User: The target is a four helix bundle protein from Mucilaginibacter.

Target sequence: MKKYRLADQIIRSSRSIGNNIAEGHGRFHYVDSSRFLITARGSLTETVDHLIIALDEKYITDEIFNKFKADCEVCLRMLNGYINYLRNQQPTKN

Starting minibinder sequence: MKEKIIKKYKKQVKKDIKKAPKKKKKNEKKYSKKELEDIEKLLSSVVILTPIFLEILDKILDK

Backbone model:
């Protein structure tokens, strides 16, 4: 059942990326938005960890993993940029 | 079992992505044109990851 648990973890963490971006987009306050976007970034990082496990367990090849890394870096740069934007719109209490 | 799991995942991701641009709230701060463009680009970068996740899930659940 090890492979089904890993697959479930990937499904849940990867879906959380888009769900949290959507939730943050819908927030009125920039502080709320930034918290959801930070959570989305955490979910992306969690998904990376699950895929490293998948690579170590030989479920996937280096080729597939490196393709993921390339597209993940684009997503991470956009997430970080948007989080920084939201932070610059916020009051300085957090 | 594999086919059911992957089909469900595809459906769920498509639904999640379609919902994001429609979010709106009471006491609404207007979204600037730039903010709307940036969220669309961000969501597009997440959508690009979906085929990779599907391939990985297929290999994990396969055989």
């Amino acid at each position: 059942m090890k492979k089904y648990r890993l697959a479930d973890q990937i499904i849940r963490s990867s879906r959380s990326i888009g769900n949290n971006i959507a939730e943050g987009h819908g927030r009125f306050h920039y502080v709320d938005s930034s918290r959801f976007l930070i959570t989305a970034r955490g979910s992306l990082t969690e998904t990376v960890d699950h895929l490293i496990i998948a690579l170590d367990e030989k479920y996937i090849t280096d080729e597939i993993f490196n393709k993921f890394k390339a597209d993940c870096e684009v997503c991470l740069r956009m997430l970080n940029g948007y989080i920084n934007y939201l932070r610059n719109q916020q009051p300085t209490k957090n | 079992m594999k086919e059911k799991i992957i089909k469900k995942y595809k459906k769920q991701v498509k639904k999640d992505i379609k919902k994001a641009p429609k979010k709106k709230k009471k006491n609404e701060k207007k979204y600037s044109k730039k903010e709307l463009e940036d969220i669309e680009k961000l969501l597009s970068s997440v959508v690009i990851l979906t085929p990779i996740f599907l391939e990985i899930l297929d290999k994990i659940l396969d055989k």

Model: Every structure described here, and every gain, loss or lack of change, is a computational estimate rather than a measurement.

User: What do the binder substitutions K34E and K59Q do?

Model: They are expected to leave affinity about the same, so the starting sequence remains the working design. Binder position 34 has no steady partner with either charge. At 59, glutamine trades lysine's packing against target I64 for contact with target I60 and a hydrogen bond to the target T61 backbone, plausibly an even exchange.

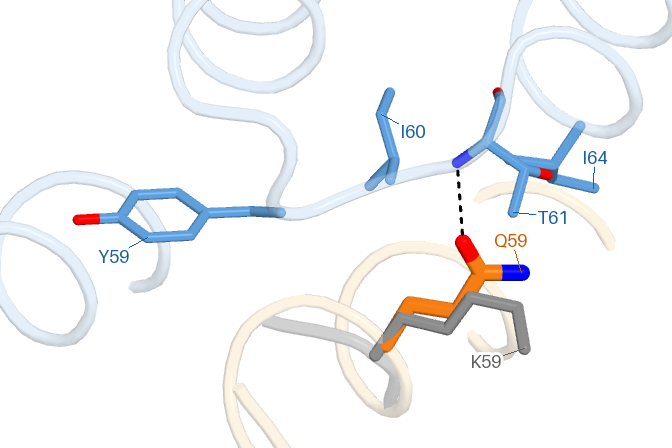
K59Q beside target Y59, I60, T61 and I64, with the old side chain gray, the new one orange and target residues blue. Dashes in these pictures mark polar contacts in a single prediction; the description keeps to bonds found in a majority of the models.

User: What about D16F with K63A?

Model: This candidate is predicted to destabilize the complex greatly and is dropped. Binder D16 forms a salt bridge with target R15 and rests against target N19, whereas binder K63 only grazes target K3. The new side chains cannot be placed reliably, but the lost charge pairing is the likelier cause.

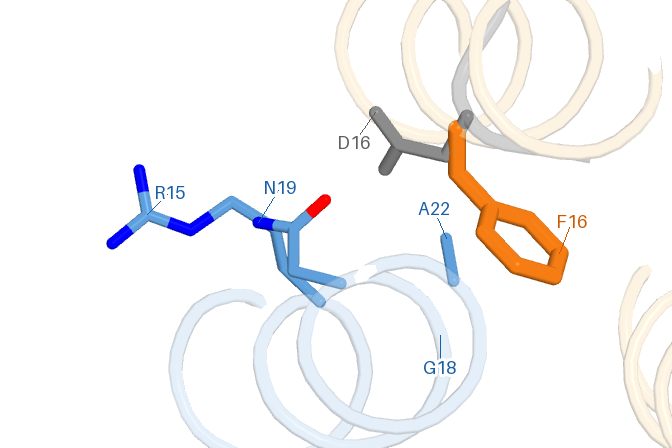
D16F with target R15, G18, N19 and A22.

User: And Q12L with E35Q?

Model: The pair is expected to reduce affinity, so neither is kept. Binder L12 still touches target R15 but cannot make glutamine's hydrogen bond to it. Binder Q35 keeps the hydrogen bond to target Y85 and loses that to target Y30. Either polar loss could matter.

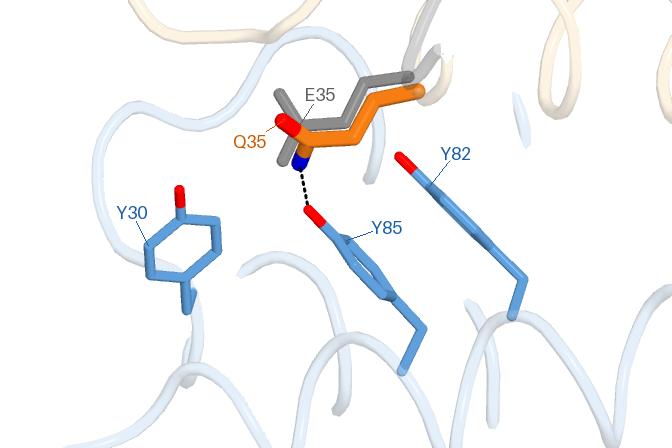
E35Q near target Y30, Y82 and Y85.

User: How do D16F and E35Q fare together?

Model: They are expected to reduce affinity sharply and are discarded. No dependable binding arrangement emerges. The substitutions remove the binder carboxylates facing target R15 and target Y30 and Y85. Both candidates carrying D16F fare very poorly, which suggests that the aspartate matters, although it is not changed alone.

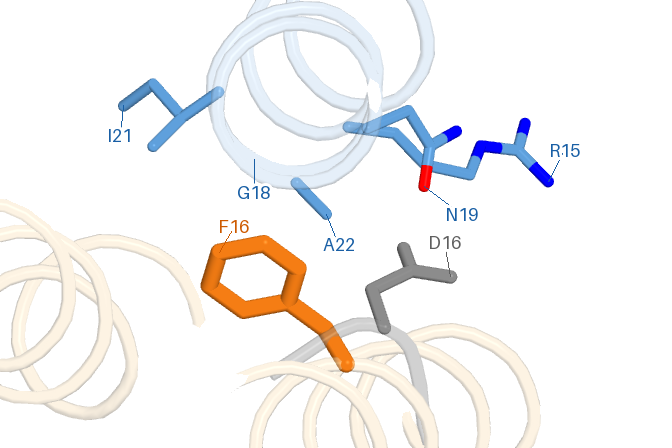
D16F among target R15, N19, I21 and A22.

User: What if E35Q is paired with K23Y?

Model: That is predicted to destabilize the complex, and the working design stands. Binder position 23 gives up a salt bridge with target E23 for contact with target G26, while binder Q35 again lacks the hydrogen bond to target Y30. Their shares of the loss cannot be separated.

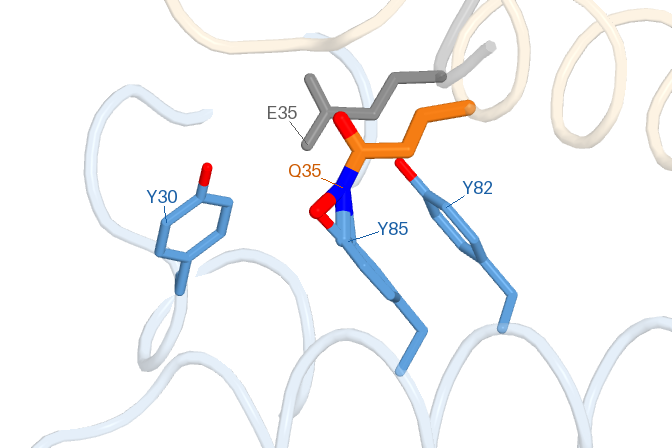
E35Q facing target Y30, Y82 and Y85.

User: What happens with V13W and P21N?

Model: Predicted affinity is essentially unchanged, and neither is adopted. Binder W13 lies against target R15, which valine only brushes, and binder N21 loses proline's faint contact with target H25. Both positions seem peripheral, which may explain why they tolerate such different side chains.

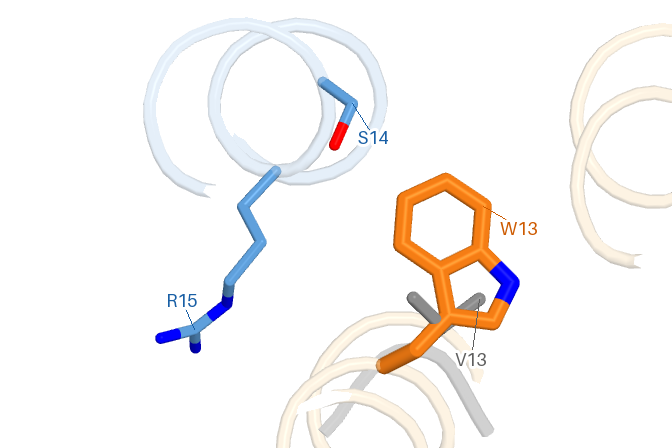
V13W next to target S14 and R15.

User: How about E28Q and L61I?

Model: These are predicted to destabilize the complex severely, so they are left out. Binder E28 hardly reaches target F28, while binder L61 sits against target Y4 and A7. Isoleucine branches closer to the backbone and might fit there less well, but without a reliable structure the contacts do not explain so large a loss.

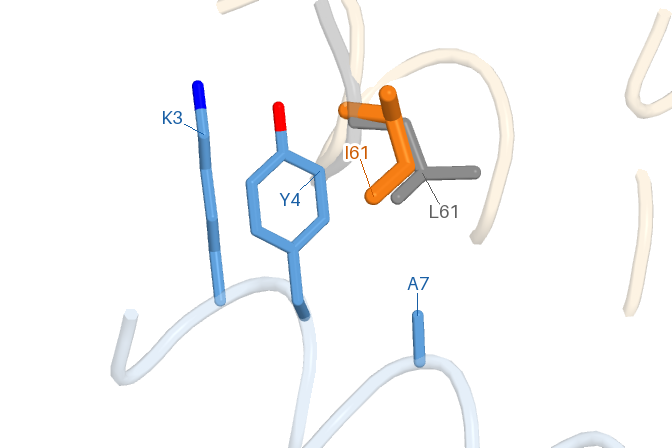
L61I with target K3, Y4 and A7.

User: What comes of Y9F, K25Y and I48L?

Model: The trio is expected to reduce affinity greatly and is rejected. Y9F removes the hydroxyl that bonds to target S14, K25Y removes a positive charge near target R27, and I48L reshapes a side chain touching target D71. Relieving repulsion ought to help, so the missing hydroxyl is a reasonable suspect, but the new arrangement is too uncertain to tell.

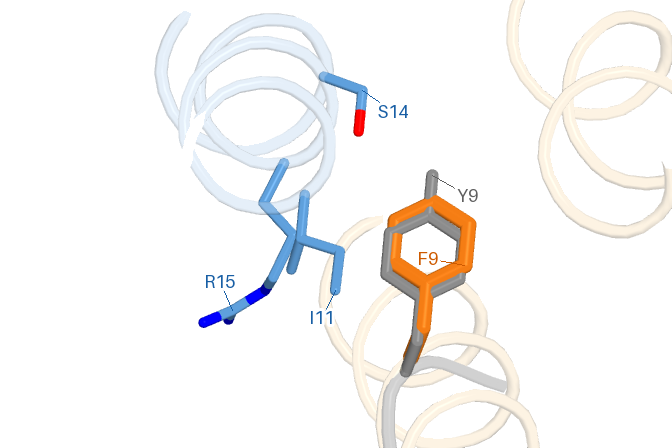
Y9F beside target I11, S14 and R15.

User: And K23Y with I39Q?

Model: This candidate is expected to enhance affinity and becomes the working design. Binder Y23 replaces the salt bridge to target E23 with packing across target A22, E23 and G26, where small residues leave room for a ring. Binder Q39 retains isoleucine's contact with target H25, adds a backbone hydrogen bond with it, and both touches and hydrogen-bonds to target Y82. Glutamine seems suited to these polar rings, though neither substitution can be credited alone.

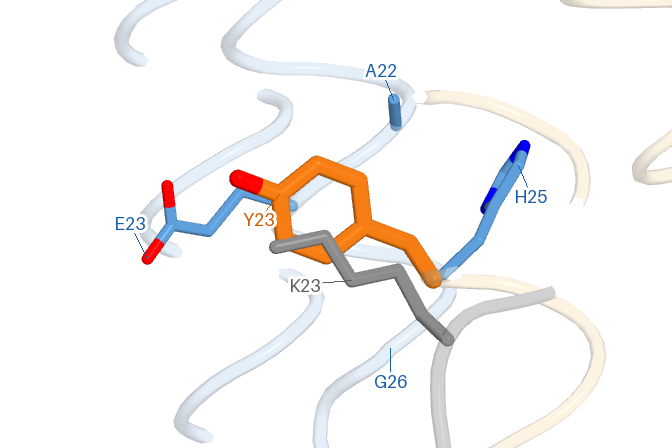
K23Y against target A22, E23, H25 and G26.

User: From there, what do I52W, F53R and L61W do?

Model: They are predicted to destabilize the complex strongly, and none is retained. Binder I52 lies against target K67, F68 and D71, binder F53 against target S14, T47 and F68, and binder L61 against target Y4 and A7. The replacements have no trustworthy placement. Burying arginine's charge or crowding the interface with tryptophans could each be responsible.

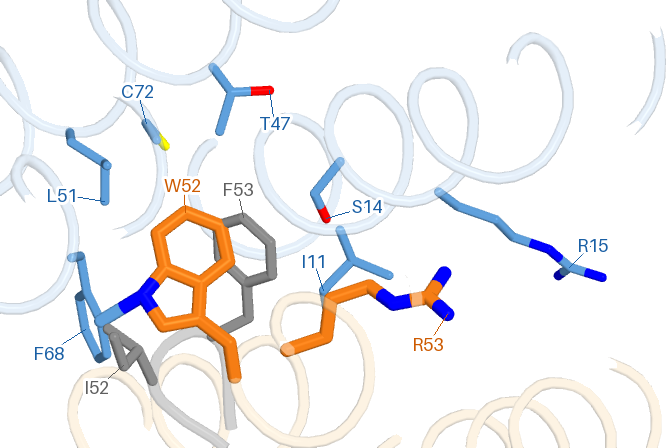
I52W and F53R near target S14, T47, L51 and F68.

User: What about M1K, V46I and L49E?

Model: Together they are expected to reduce affinity steeply and are set aside. Binder position 1 still touches target Y4, and binder I46 extends valine's contact with target I17 to target G18 and I21. Binder E49, however, loses leucine's packing against target F68 and brings a negative charge close to target D71, the most plausible source of the damage.

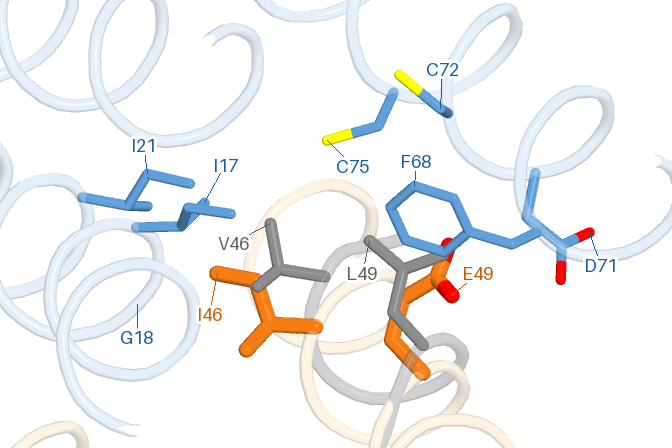
V46I and L49E with target I17, I21, F68 and D71.

User: How does N27L with L42W fare?

Model: It is predicted to destabilize the complex greatly, leaving the working design unchanged. Binder N27 hydrogen-bonds to the target G26 backbone, which a leucine side chain cannot do. Binder L42 nestles among target I21, L37, M78, L79 and Y82, a pocket that may be too tight for tryptophan. No reliable structure is available to confirm this.

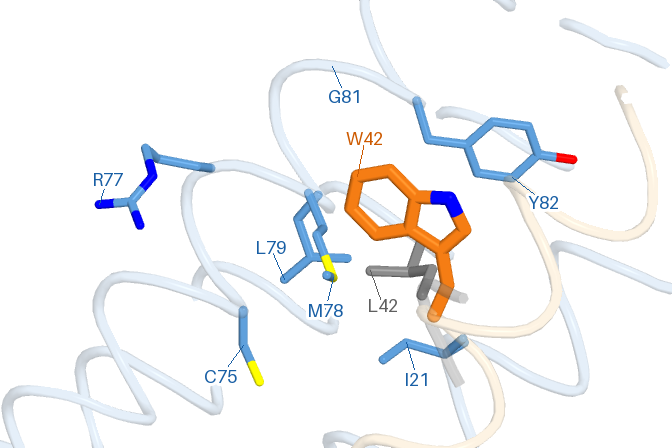
L42W among target I21, M78, L79 and Y82.

User: And Y23K with Q39Y?

Model: These are expected to reduce affinity, so binder Y23 and Q39 stay. Lysine regains the salt bridge with target E23 but no longer reaches target G26. Binder Y39 touches target I21 and H25, without the hydrogen bonds to target H25 and Y82 seen with glutamine. The restored charge pair apparently cannot cover the losses.

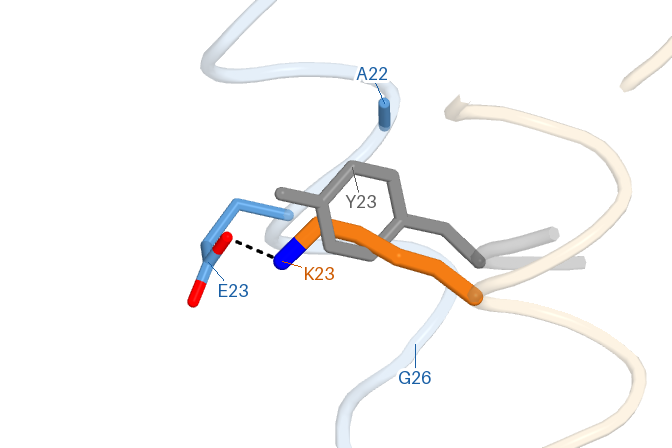
Y23K beside target A22, E23 and G26.

User: What is the effect of E35Q, L42N and L43I?

Model: The candidate is predicted to destabilize the complex severely and is dropped. Binder N42 abandons leucine's hydrophobic pocket for target H25, position 43 shifts from target I21 to H25, and binder Q35 loses the hydrogen bonds to target Y30 and Y85. Vacating the pocket is probably costly, though the other substitutions may contribute.

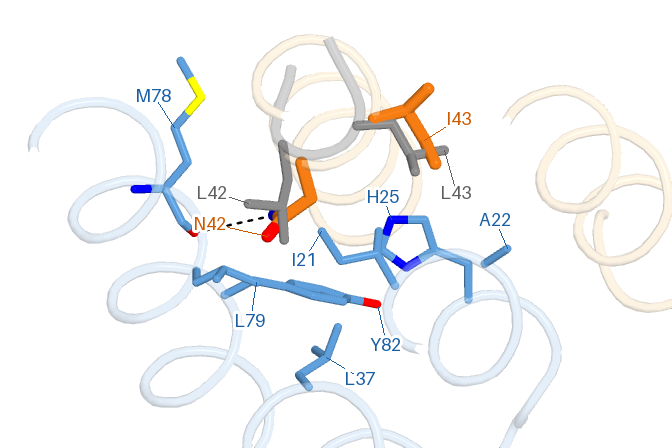
L42N and L43I with target I21, H25, L37, M78, L79 and Y82.

User: How about E35R, K41P and S45I?

Model: This set is expected to reduce affinity and is not carried forward. Binder R35 hydrogen-bonds to the backbone of target R27 and F28 instead of to target Y30 and Y85. Binder I45 adds target I21, M78 and L79 to serine's contact with target C75. Binder P41, like lysine, only skims target M78, but proline may strain the helix. That strain or the rerouted bonds could outweigh the extra packing.

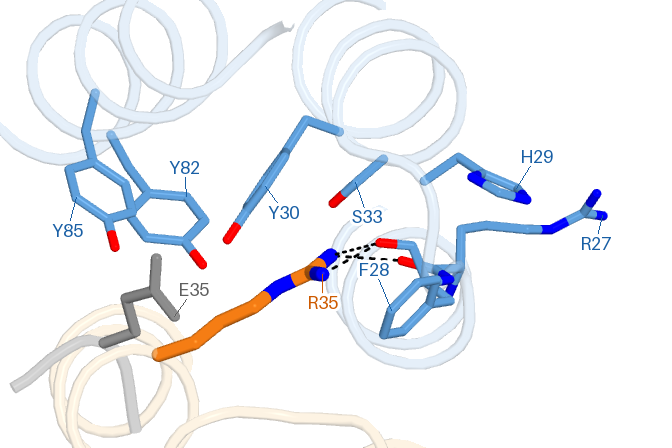
E35R near target R27, F28, Y30 and Y85.

User: What do Y23W and S45Y do?

Model: They are predicted to destabilize the complex, so neither is kept. Binder W23 adds target H25 to tyrosine's contacts, and binder Y45 reaches beyond target C75 to D71, V74 and M78, hydrogen-bonding to the aspartate. Meanwhile binder L42 loses target L37 and Y82, and binder E55 loses its salt bridge with target K67. The larger rings may nudge the helix out of its seat.

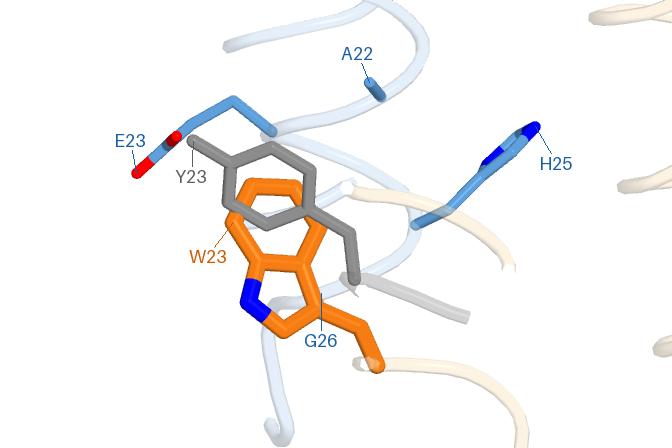
Y23W against target A22, E23, H25 and G26.

User: What happens with L49R, K59Y and I60F?

Model: None is adopted, as together they are expected to reduce affinity sharply. Binder L49 rests on target F68 and D71, binder K59 on target I64, and binder I60 among target K3, L6, A54 and Y59. Where the replacements settle is unclear. Candidates with either charge at binder position 49 fare very poorly, hinting that it needs a nonpolar side chain, although the added rings could also cause crowding.

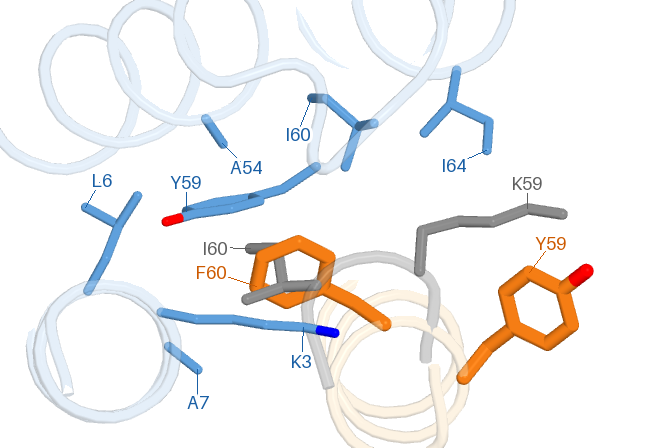
I60F and K59Y with target K3, L6, A54, Y59 and I64.

User: And M1S, K30H and I60V?

Model: This combination is expected to enhance affinity and becomes the working design. Binder S1 gives up methionine's contact with target Y4. Binder H30 keeps lysine's packing and hydrogen bond with target F28 but loses target Y30. Binder V60 still meets target K3, L6 and Y59, exchanging target A54 for A7. These contacts do not clearly explain the gain.

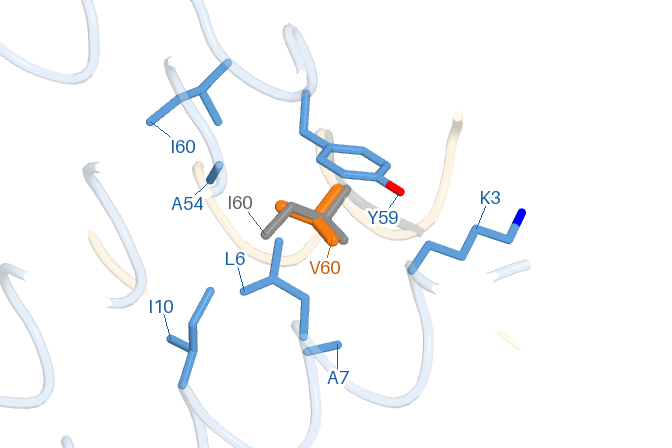
I60V among target K3, L6, A7, A54 and Y59.

User: Which design comes out best overall?

Model: It is the working design, which carries M1S, K23Y, K30H, I39Q and I60V. Together these are predicted to stabilize the complex greatly compared with the starting sequence.

Final minibinder sequence: SKEKIIKKYKKQVKKDIKKAPKYKKKNEKHYSKKELEDQEKLLSSVVILTPIFLEILDKVLDK

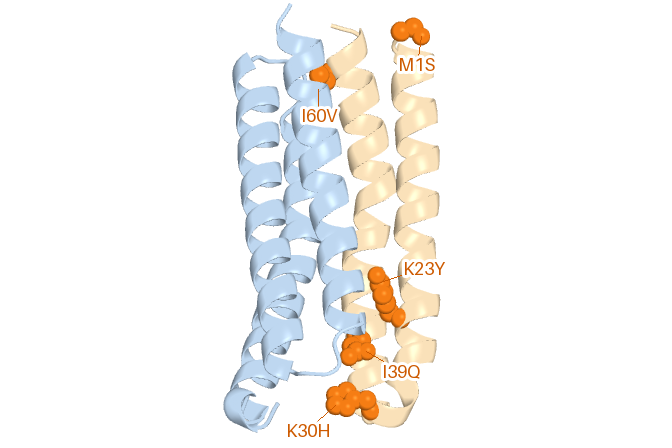
The whole final complex, with the target pale blue, the binder pale orange and the side chains that differ from the start as orange spheres.

User: What does this target want from a binder?

Model: The predictions favor a hydrophobic stripe along the binder's second helix. Binder L42 fills the pocket around target I21, M78 and L79, binder L49, I52 and F53 gather around target F68, and binder I56, L57, V60 and L61 continue the stripe toward target Y4 and A7.

Around it, they favor specific polar partners: binder Y9 for target S14, binder Q12 and D16 for target R15, binder E35 for target Y30 and Y85, and binder Q39 for target H25 and Y82. Tyrosine at binder position 23 appears to suit the surface by target A22 and G26, at least alongside binder Q39.

They disfavor candidates with charge at binder positions 49 or 53, a polar or oversized side chain at 42, bulky new rings along the stripe, proline within that helix, or no carboxylate at 16 or 35. Because the substitutions always come in groups, each of these preferences remains an inference.